Designing a minibinder against a DUF167 domain-containing protein

How does a helical binder grip a surface where exposed backbone and small nonpolar patches lie among arginines? Covering such a site means displacing water from greasy side chains without stranding a polar group or crowding like charges. That is the problem posed by this DUF167 domain-containing protein from Candidatus Binatus sp.

Target sequence: MTDPPNRRERAKPNDPSWMRIGVGEIVIDVSAQPRSSRRGVVRAGPQGLVIAVNSAPEKGKANDELIDYLADELRIPRAAIMMIRGATSRKKIIRIITHEPTRIAARLTRISNPE

The starting binder, a 65-residue design that meets the target with two helices: MRELTARELNELMYQVQRRAMEVLVELERRGDDEELEREYDFLKETHLILYEAYHEKAQEEARAQ

Folding the sequences together gives this model.
Amino acid sequence: MTDPPNRRERAKPNDPSWMRIGVGEIVIDVSAQPRSSRRGVVRAGPQGLVIAVNSAPEKGKANDELIDYLADELRIPRAAIMMIRGATSRKKIIRIITHEPTRIAARLTRISNPE
Amino acid sequence: MRELTARELNELMYQVQRRAMEVLVELERRGDDEELEREYDFLKETHLILYEAYHEKAQEEARAQ
Repeated sequence: MTDPPNRRERAKPNDPSWMRIGVGEIVIDVSAQPRSSRRGVVRAGPQGLVIAVNSAPEKGKANDELIDYLADELRIPRAAIMMIRGATSRKKIIRIITHEPTRIAARLTRISNPE
Repeated sequence: MRELTARELNELMYQVQRRAMEVLVELERRGDDEELEREYDFLKETHLILYEAYHEKAQEEARAQ
């Protein structure tokens, strides 16, 4: 195990700033990277979970692809995912309704870890 | 009227989700609009109600298989 590389800089090591766990739901900050040849999580940063999608920046298509990707990764119906902010912008806020918030949060954390 | 299946409830959730996206786009384009804000809040609440019904029905159907 290498040095704990982030002990020297963080105020809070436990929660990602882009994910908020509530009762029966998880709310996440996401940024879409459209027109990408790769698909999936690129990284997690202060602006949210950065997800590359193939669709052009036309907001309806990129939004649909983003929701489909998350539904597939989390193994939940796409209908359980609602965009609550940012439908016309790069930075988005997404609500995921679930009776298994711990499992969903763990999965989101796993896919967000580029290492 | 008969009880809805999990599939039918999922379809209703999908329709609510689609309409909610349309309303959100319009709110972001126009800014303040009290009717659209109320519609969006109604759709969010309806979506949650439908999800609970869907989840319960899906569990019932899984047990019957």

All structures and outcomes here are computed, not measured, and real binding may differ. Each candidate is built from, and compared with, the current lead, initially the starting design.

Candidate 1. His55→Glu likely disfavors complex formation, and strongly. In the binder's second helix, His55 lies against target His99 and hydrogen-bonds to it. Glutamate keeps the contact but not the bond. That loss may contribute, though it hardly explains so large a drop, and the edit is discarded.

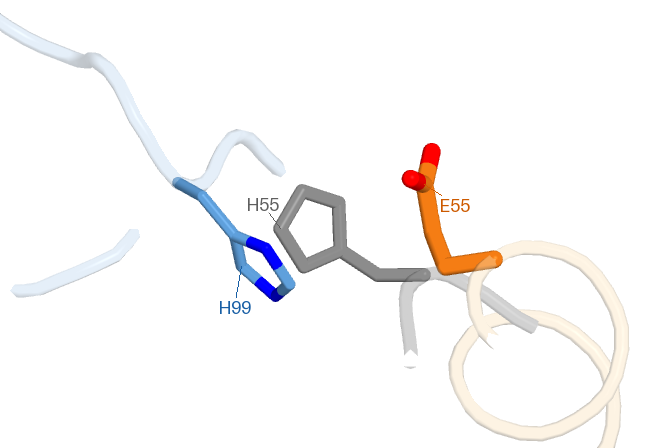
His55→Glu beside target His99, with the old side chain in gray, the new one in orange and the target in blue. Each close-up shows one of several predicted models, with close polar atoms joined by dashes; some don't hold up in repeat predictions, and the text doesn't count them.

Candidate 2. With Arg18→His + Leu43→Tyr + Lys44→Pro, the predicted hold on the target loosens sharply. Binder position 18 gives up its salt bridge to target Asp64, while position 43 only grazes target Met82 either way. Proline removes a positive charge near target Arg95, with a backbone hydrogen bond to that residue, but probably strains the second helix. The effects cannot be separated, and none of the edits is kept.

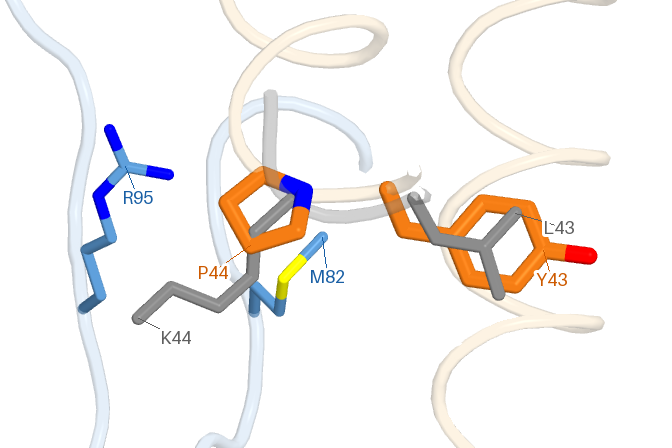
Lys44→Pro and Leu43→Tyr with target Met82 and Arg95.

Candidate 3. Spanning both helices, Glu28→Lys + His47→Met + His55→Glu in the binder leaves predicted binding about as it is. Lys28 abandons glutamate's hydrogen bonds to the target's Gly86–Thr88 stretch and approaches the like charge of target Arg85. Met47 retains only target Ile97, Glu55 brushes target His99, and the binder resettles. The contacts do not explain why these losses are tolerated. The current lead stands.

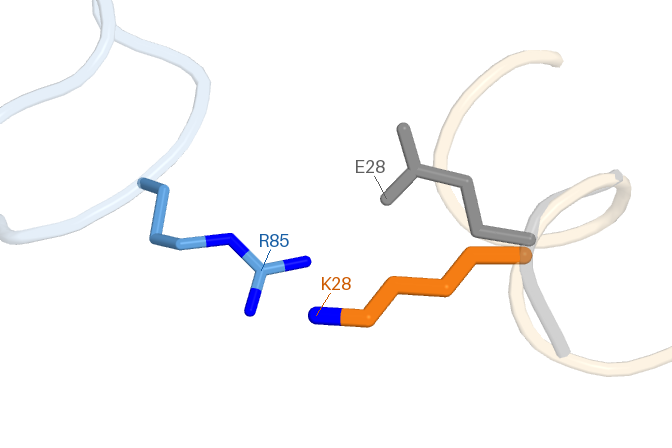
Glu28→Lys near target Arg85, with the old binder superposed on the new pose.

Candidate 4. Arg18→Asp + Leu24→Asp + His47→Met likely disfavors complex formation severely. No reliable placement of the binder emerges, so only the old contacts can guide us. Binder Arg18 pairs with target Asp64, which an aspartate should repel, and binder Leu24 covers target Met83, Ile84, Arg85 and Ala87, where a charge could be costly to bury. Either might be responsible; the set is dropped.

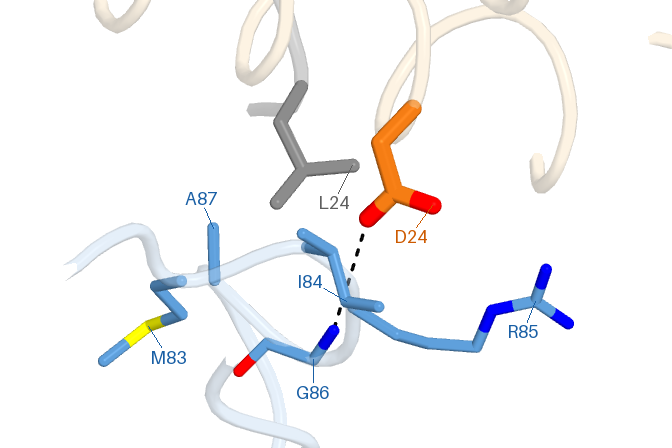
Leu24→Asp beside target Met83 through Ala87.

Candidate 5. With Glu28→Lys alone, the expected hold on the target becomes much looser, and the complex cannot be modelled with confidence. From the first helix, binder Glu28 hydrogen-bonds to the backbone of target Gly86, Ala87 and Thr88, and to the threonine side chain. A carboxylate suits backbone NH groups, whereas lysine cannot accept their bonds. Glutamate stays.

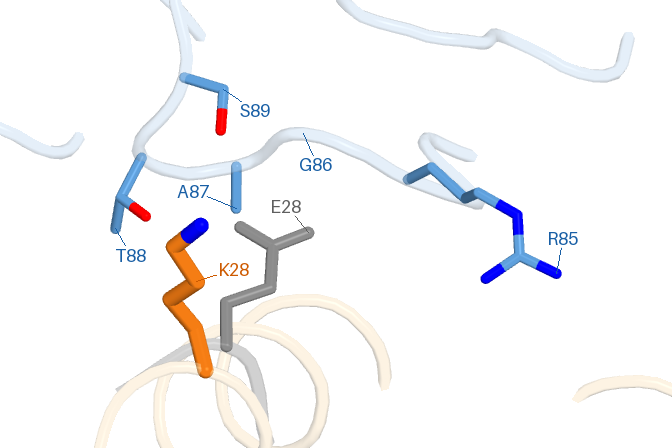
Glu28→Lys beside target Arg85 through Ser89.

Candidate 6. At the same position, Glu28→Arg in the binder greatly weakens predicted binding, again leaving no trustworthy arrangement. Arginine has plenty of hydrogen-bonding capacity, but as a donor, and it brings positive charge toward target Arg85. It probably shares lysine's mismatch and is also rejected.

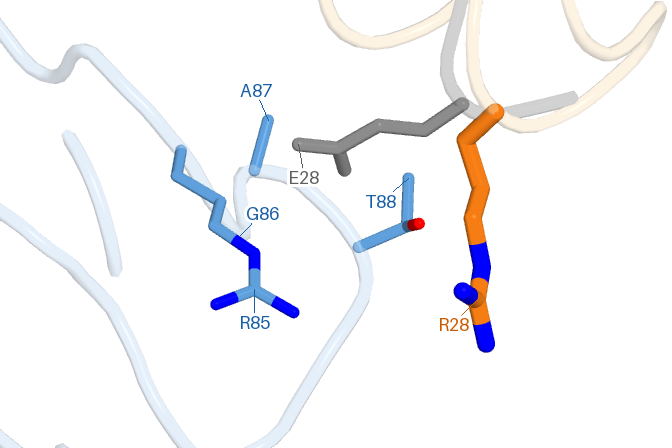
Glu28→Arg beside target Arg85 through Thr88.

Candidate 7. Glu52→Leu likely leaves complex formation essentially unaffected. Binder Glu52 hydrogen-bonds to target His99, which leucine merely skims. Binder Tyr51 picks up a bond to that histidine and may compensate. The acid looks dispensable, but without a gain the current lead is retained.

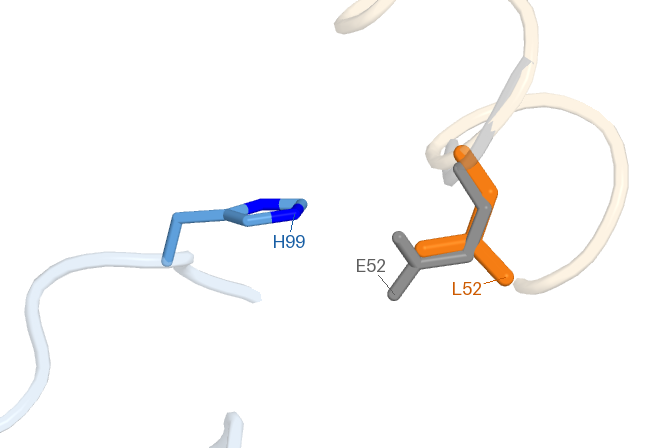
Glu52→Leu next to target His99.

Candidate 8. With Tyr51→Trp, the modelled hold on the target loosens. Tryptophan adds target Pro77 to tyrosine's partners, Ala80 and Ile97. However, binder Ala20 slips off target Met82, His47 leaves target Ala80, and His55 loses its bond to target His99. The larger ring seems to make room at its neighbours' expense, and is not kept.

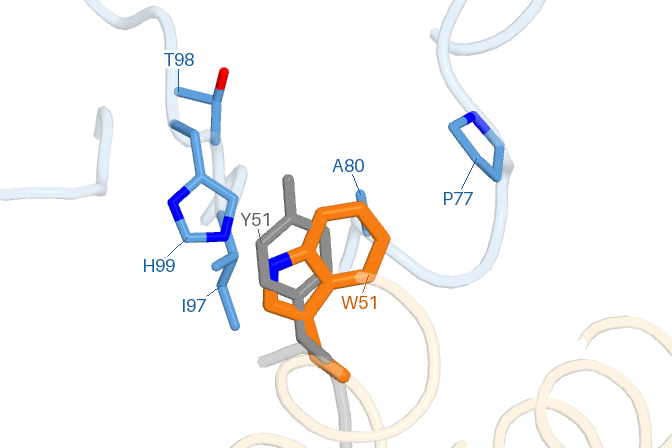
Tyr51→Trp among target Pro77, Ala80, Ile97, Thr98 and His99.

Candidate 9. Midway along the second helix, His47→Met in the binder strengthens predicted binding. Histidine bonds to the backbone of target Ala79 and touches Ala80, Met82 and Ile97; methionine keeps just Ile97. Yet binder Tyr40 now rests against target Met82 and Ile84, and Lys44 also reaches Met82. A flexible, nonpolar side chain plausibly suits this greasy patch and lets the helix seat better. This becomes the current lead.

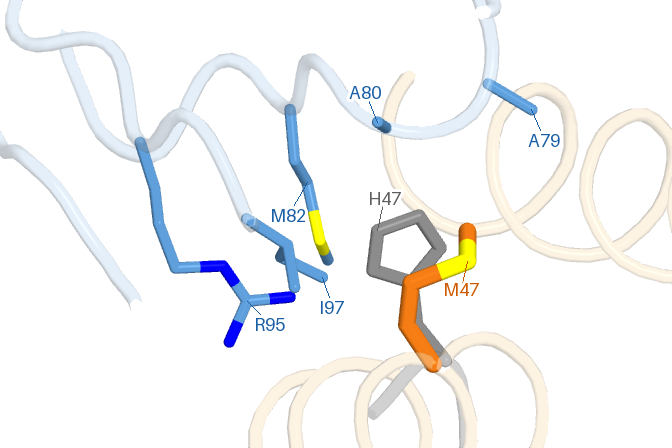
His47→Met with target Ala79, Ala80, Met82, Arg95 and Ile97.

Candidate 10. Met47→Trp likely makes little difference to complex formation. The indole restores the backbone bond to target Ala79 and spreads over Ala80, Ile81, Met82, Arg95 and Ile97. In exchange, binder Tyr40 leaves target Met82, and Lys44 and Leu48 lose target Arg95. There is room for bulk here, but gains and losses appear to cancel. Methionine stays.

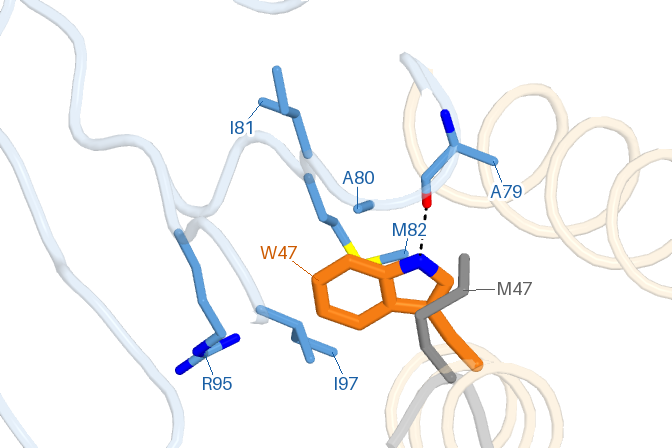
Met47→Trp against target Ala79 through Met82, Arg95 and Ile97.

Candidate 11. With Glu28→Lys, now on the Met47 background, the predicted hold loosens drastically. The bonds to target Gly86–Thr88 vanish, lysine only just reaches target Arg85, and the binder moves, costing its Gln17 the bonds to target Arg78. Met47 alone therefore does not account for the tolerance seen in candidate 3. The edit is dropped.

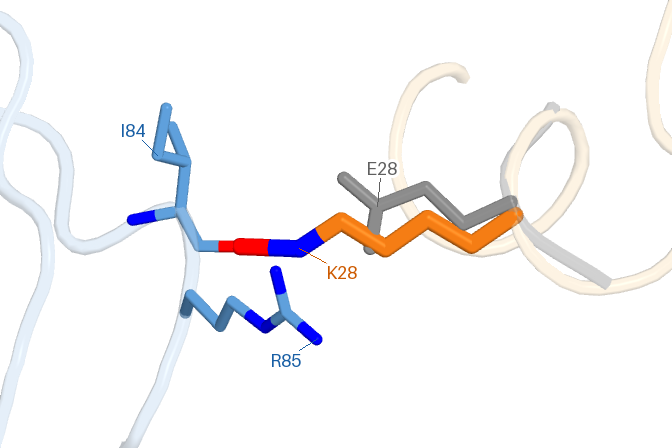
Glu28→Lys near target Ile84 and Arg85, with the old binder superposed on the new pose.

Candidate 12. On the second helix, Tyr51→Asp in the binder weakens predicted binding considerably. In the current lead, the ring covers target Ala80, Ile97, Thr98 and His99. Aspartate hydrogen-bonds to the backbone and side chain of His99 but uncovers the nonpolar patch, and binder Leu24 also loses contacts. The new bonds apparently cannot replace that cover, so tyrosine remains.

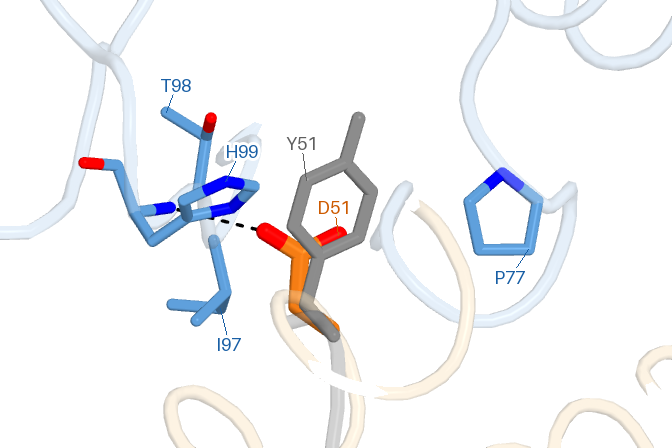
Tyr51→Asp with target Pro77, Ile97, Thr98 and His99, the two binders superposed.

Candidate 13. Leu24→Ala + Val25→Ala + Glu28→Leu likely disfavors complex formation heavily. Binder Ala24 keeps only a faint contact with target Ile84, Ala25 lets go of target Thr88, and Leu28 cannot make glutamate's hydrogen bonds. The binder slides, and its Tyr40 loses a backbone bond to target Met83. Stripping both bulk and polar anchoring from this end of the first helix is the probable cause, and the set is discarded.

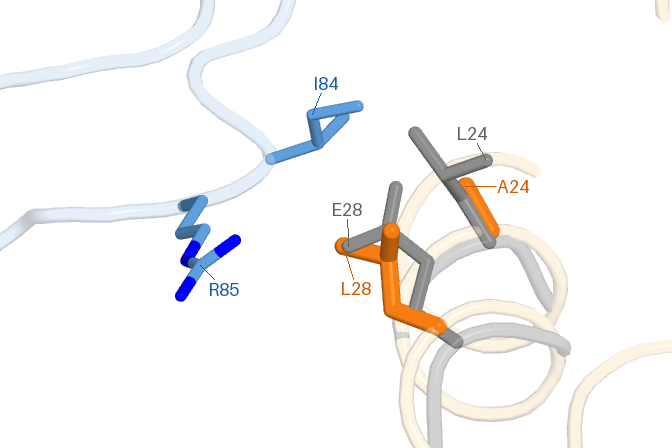
Glu28→Leu and Leu24→Ala near target Ile84 and Arg85, the two binders superposed.

Candidate 14. With Met13→Val + Gln17→Met + Val25→Trp, the expected hold is far looser, and no dependable complex is obtained. In the current lead, binder Met13 touches target Ala79, Val25 touches target Thr88, and Gln17 bonds to the backbone of target Arg78 and Ile81. Methionine cannot replace that amide, though the shorter valine or bulky tryptophan could also be responsible. None is carried forward.

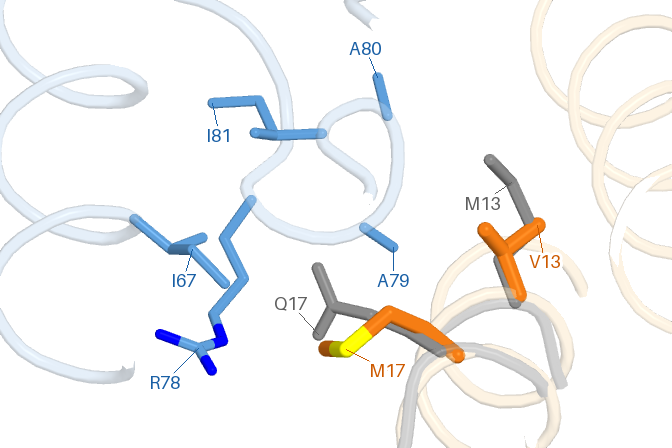
Gln17→Met and Met13→Val, overlaid on the earlier pose, with target Ile67 and Arg78 through Ile81.

Candidate 15. Along the first helix, Glu11→Asp + Tyr14→Lys + Glu28→Phe in the binder weakens predicted binding. Position 11 has no lasting contact either way. Lys14 trades tyrosine's contact with target Arg78 for a glancing one with Ala79, and Phe28 disengages as the binder moves. Losing Glu28 again is suggestive, but its share is not isolated. The current lead stands.

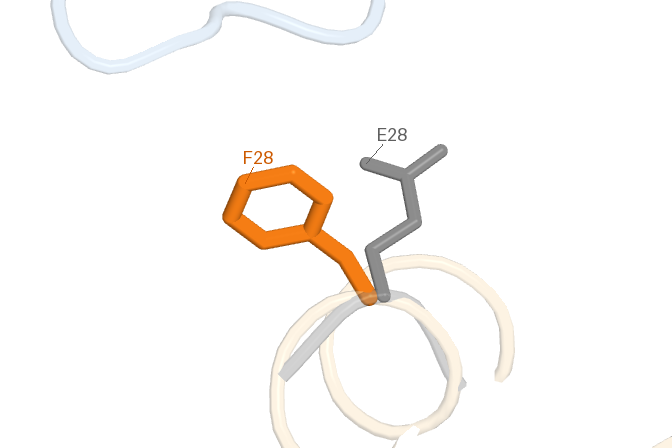
Glu28→Phe with the two binders superposed and no target residue near enough to draw.

Candidate 16. Glu3→Gly + Ala20→Met + Glu52→Ser likely favors complex formation. Binder position 3 lies in a loop clear of the interface, and Ser52 preserves the hydrogen bond to target His99. Where alanine scarcely reaches target Met82, Met20 lies against both Met82 and Ile97. The binder repositions, its Gln17 switching from target Arg78 to the Ala79 backbone. Filling the nonpolar gap is an appealing explanation, though no edit is tested alone. All three enter the current lead.

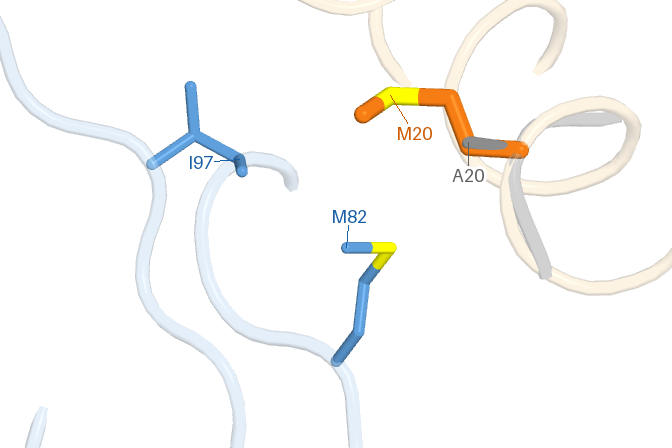
Ala20→Met with target Met82 and Ile97, the old binder superposed on the new pose.

Candidate 17. With Tyr51→Ile, the predicted hold on the target tightens. In the repositioned binder, tyrosine lies against target Ile76, Pro77 and Ala80. Isoleucine instead spans Ala80 and Ile97, while binder His55 takes up target Pro77. Alongside the tryptophan and aspartate results, this suggests that the spot prefers a compact hydrophobe. The edit is kept.

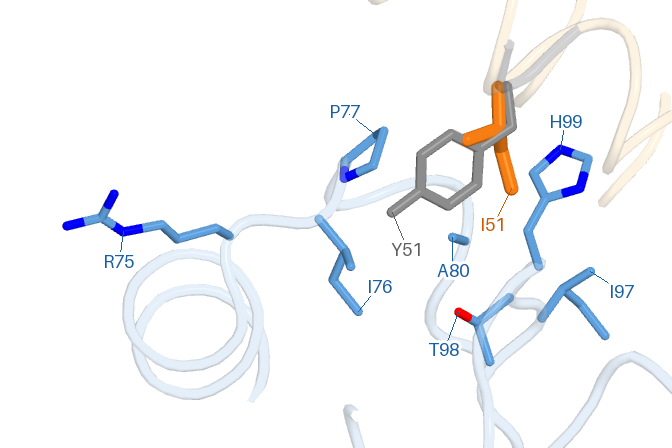
Tyr51→Ile among target Arg75, Ile76, Pro77, Ala80, Ile97, Thr98 and His99.

Candidate 17 is the best design overall, carrying Glu3→Gly + Ala20→Met + His47→Met + Tyr51→Ile + Glu52→Ser. It is predicted to bind far better than the start, through a confidently modelled interface.

Final sequence: MRGLTARELNELMYQVQRRMMEVLVELERRGDDEELEREYDFLKETMLILISAYHEKAQEEARAQ

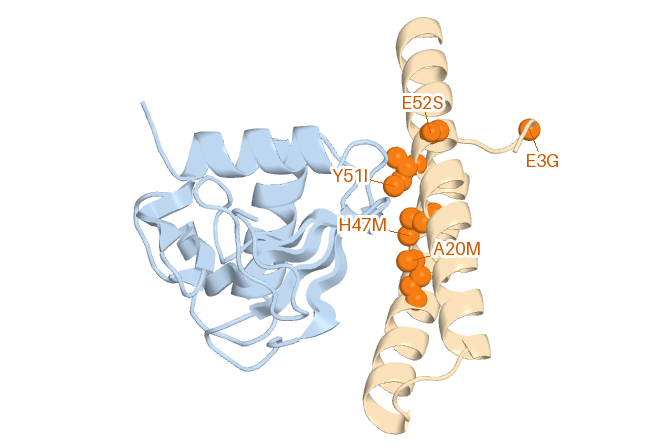
The final complex, with the target in pale blue, the binder in pale orange and the changed side chains as orange spheres.

The predictions favor a nonpolar centre over target Ala80, Met82 and Ile97, supplied by binder Met20, Met21, Met47, Leu48 and Ile51. Position 47 accommodates methionine or tryptophan, whereas 51 does best with a compact aliphatic side chain and poorly with tryptophan or aspartate. At the rim, binder Met13, Tyr54 and His55 cover target Pro77.

Around that centre, the predictions favor matched polar groups. Binder Glu28, which ends up in a salt bridge with target Arg85, has the strongest case for staying acidic, since every lone substitution with a base sharply weakens modelled binding. Less directly tested are the Gln17 amide, bonded to the backbone of target Ala79 and Ile81, and binder Tyr40 and Lys44, both engaging target Glu25. Position 52 is permissive, with serine sufficient to bond to target His99. The changes to avoid are positive charge at 28, an acid at 51 or alone at 55 and, on the evidence of combined edits only, proline at 44 or a small or charged replacement for Leu24.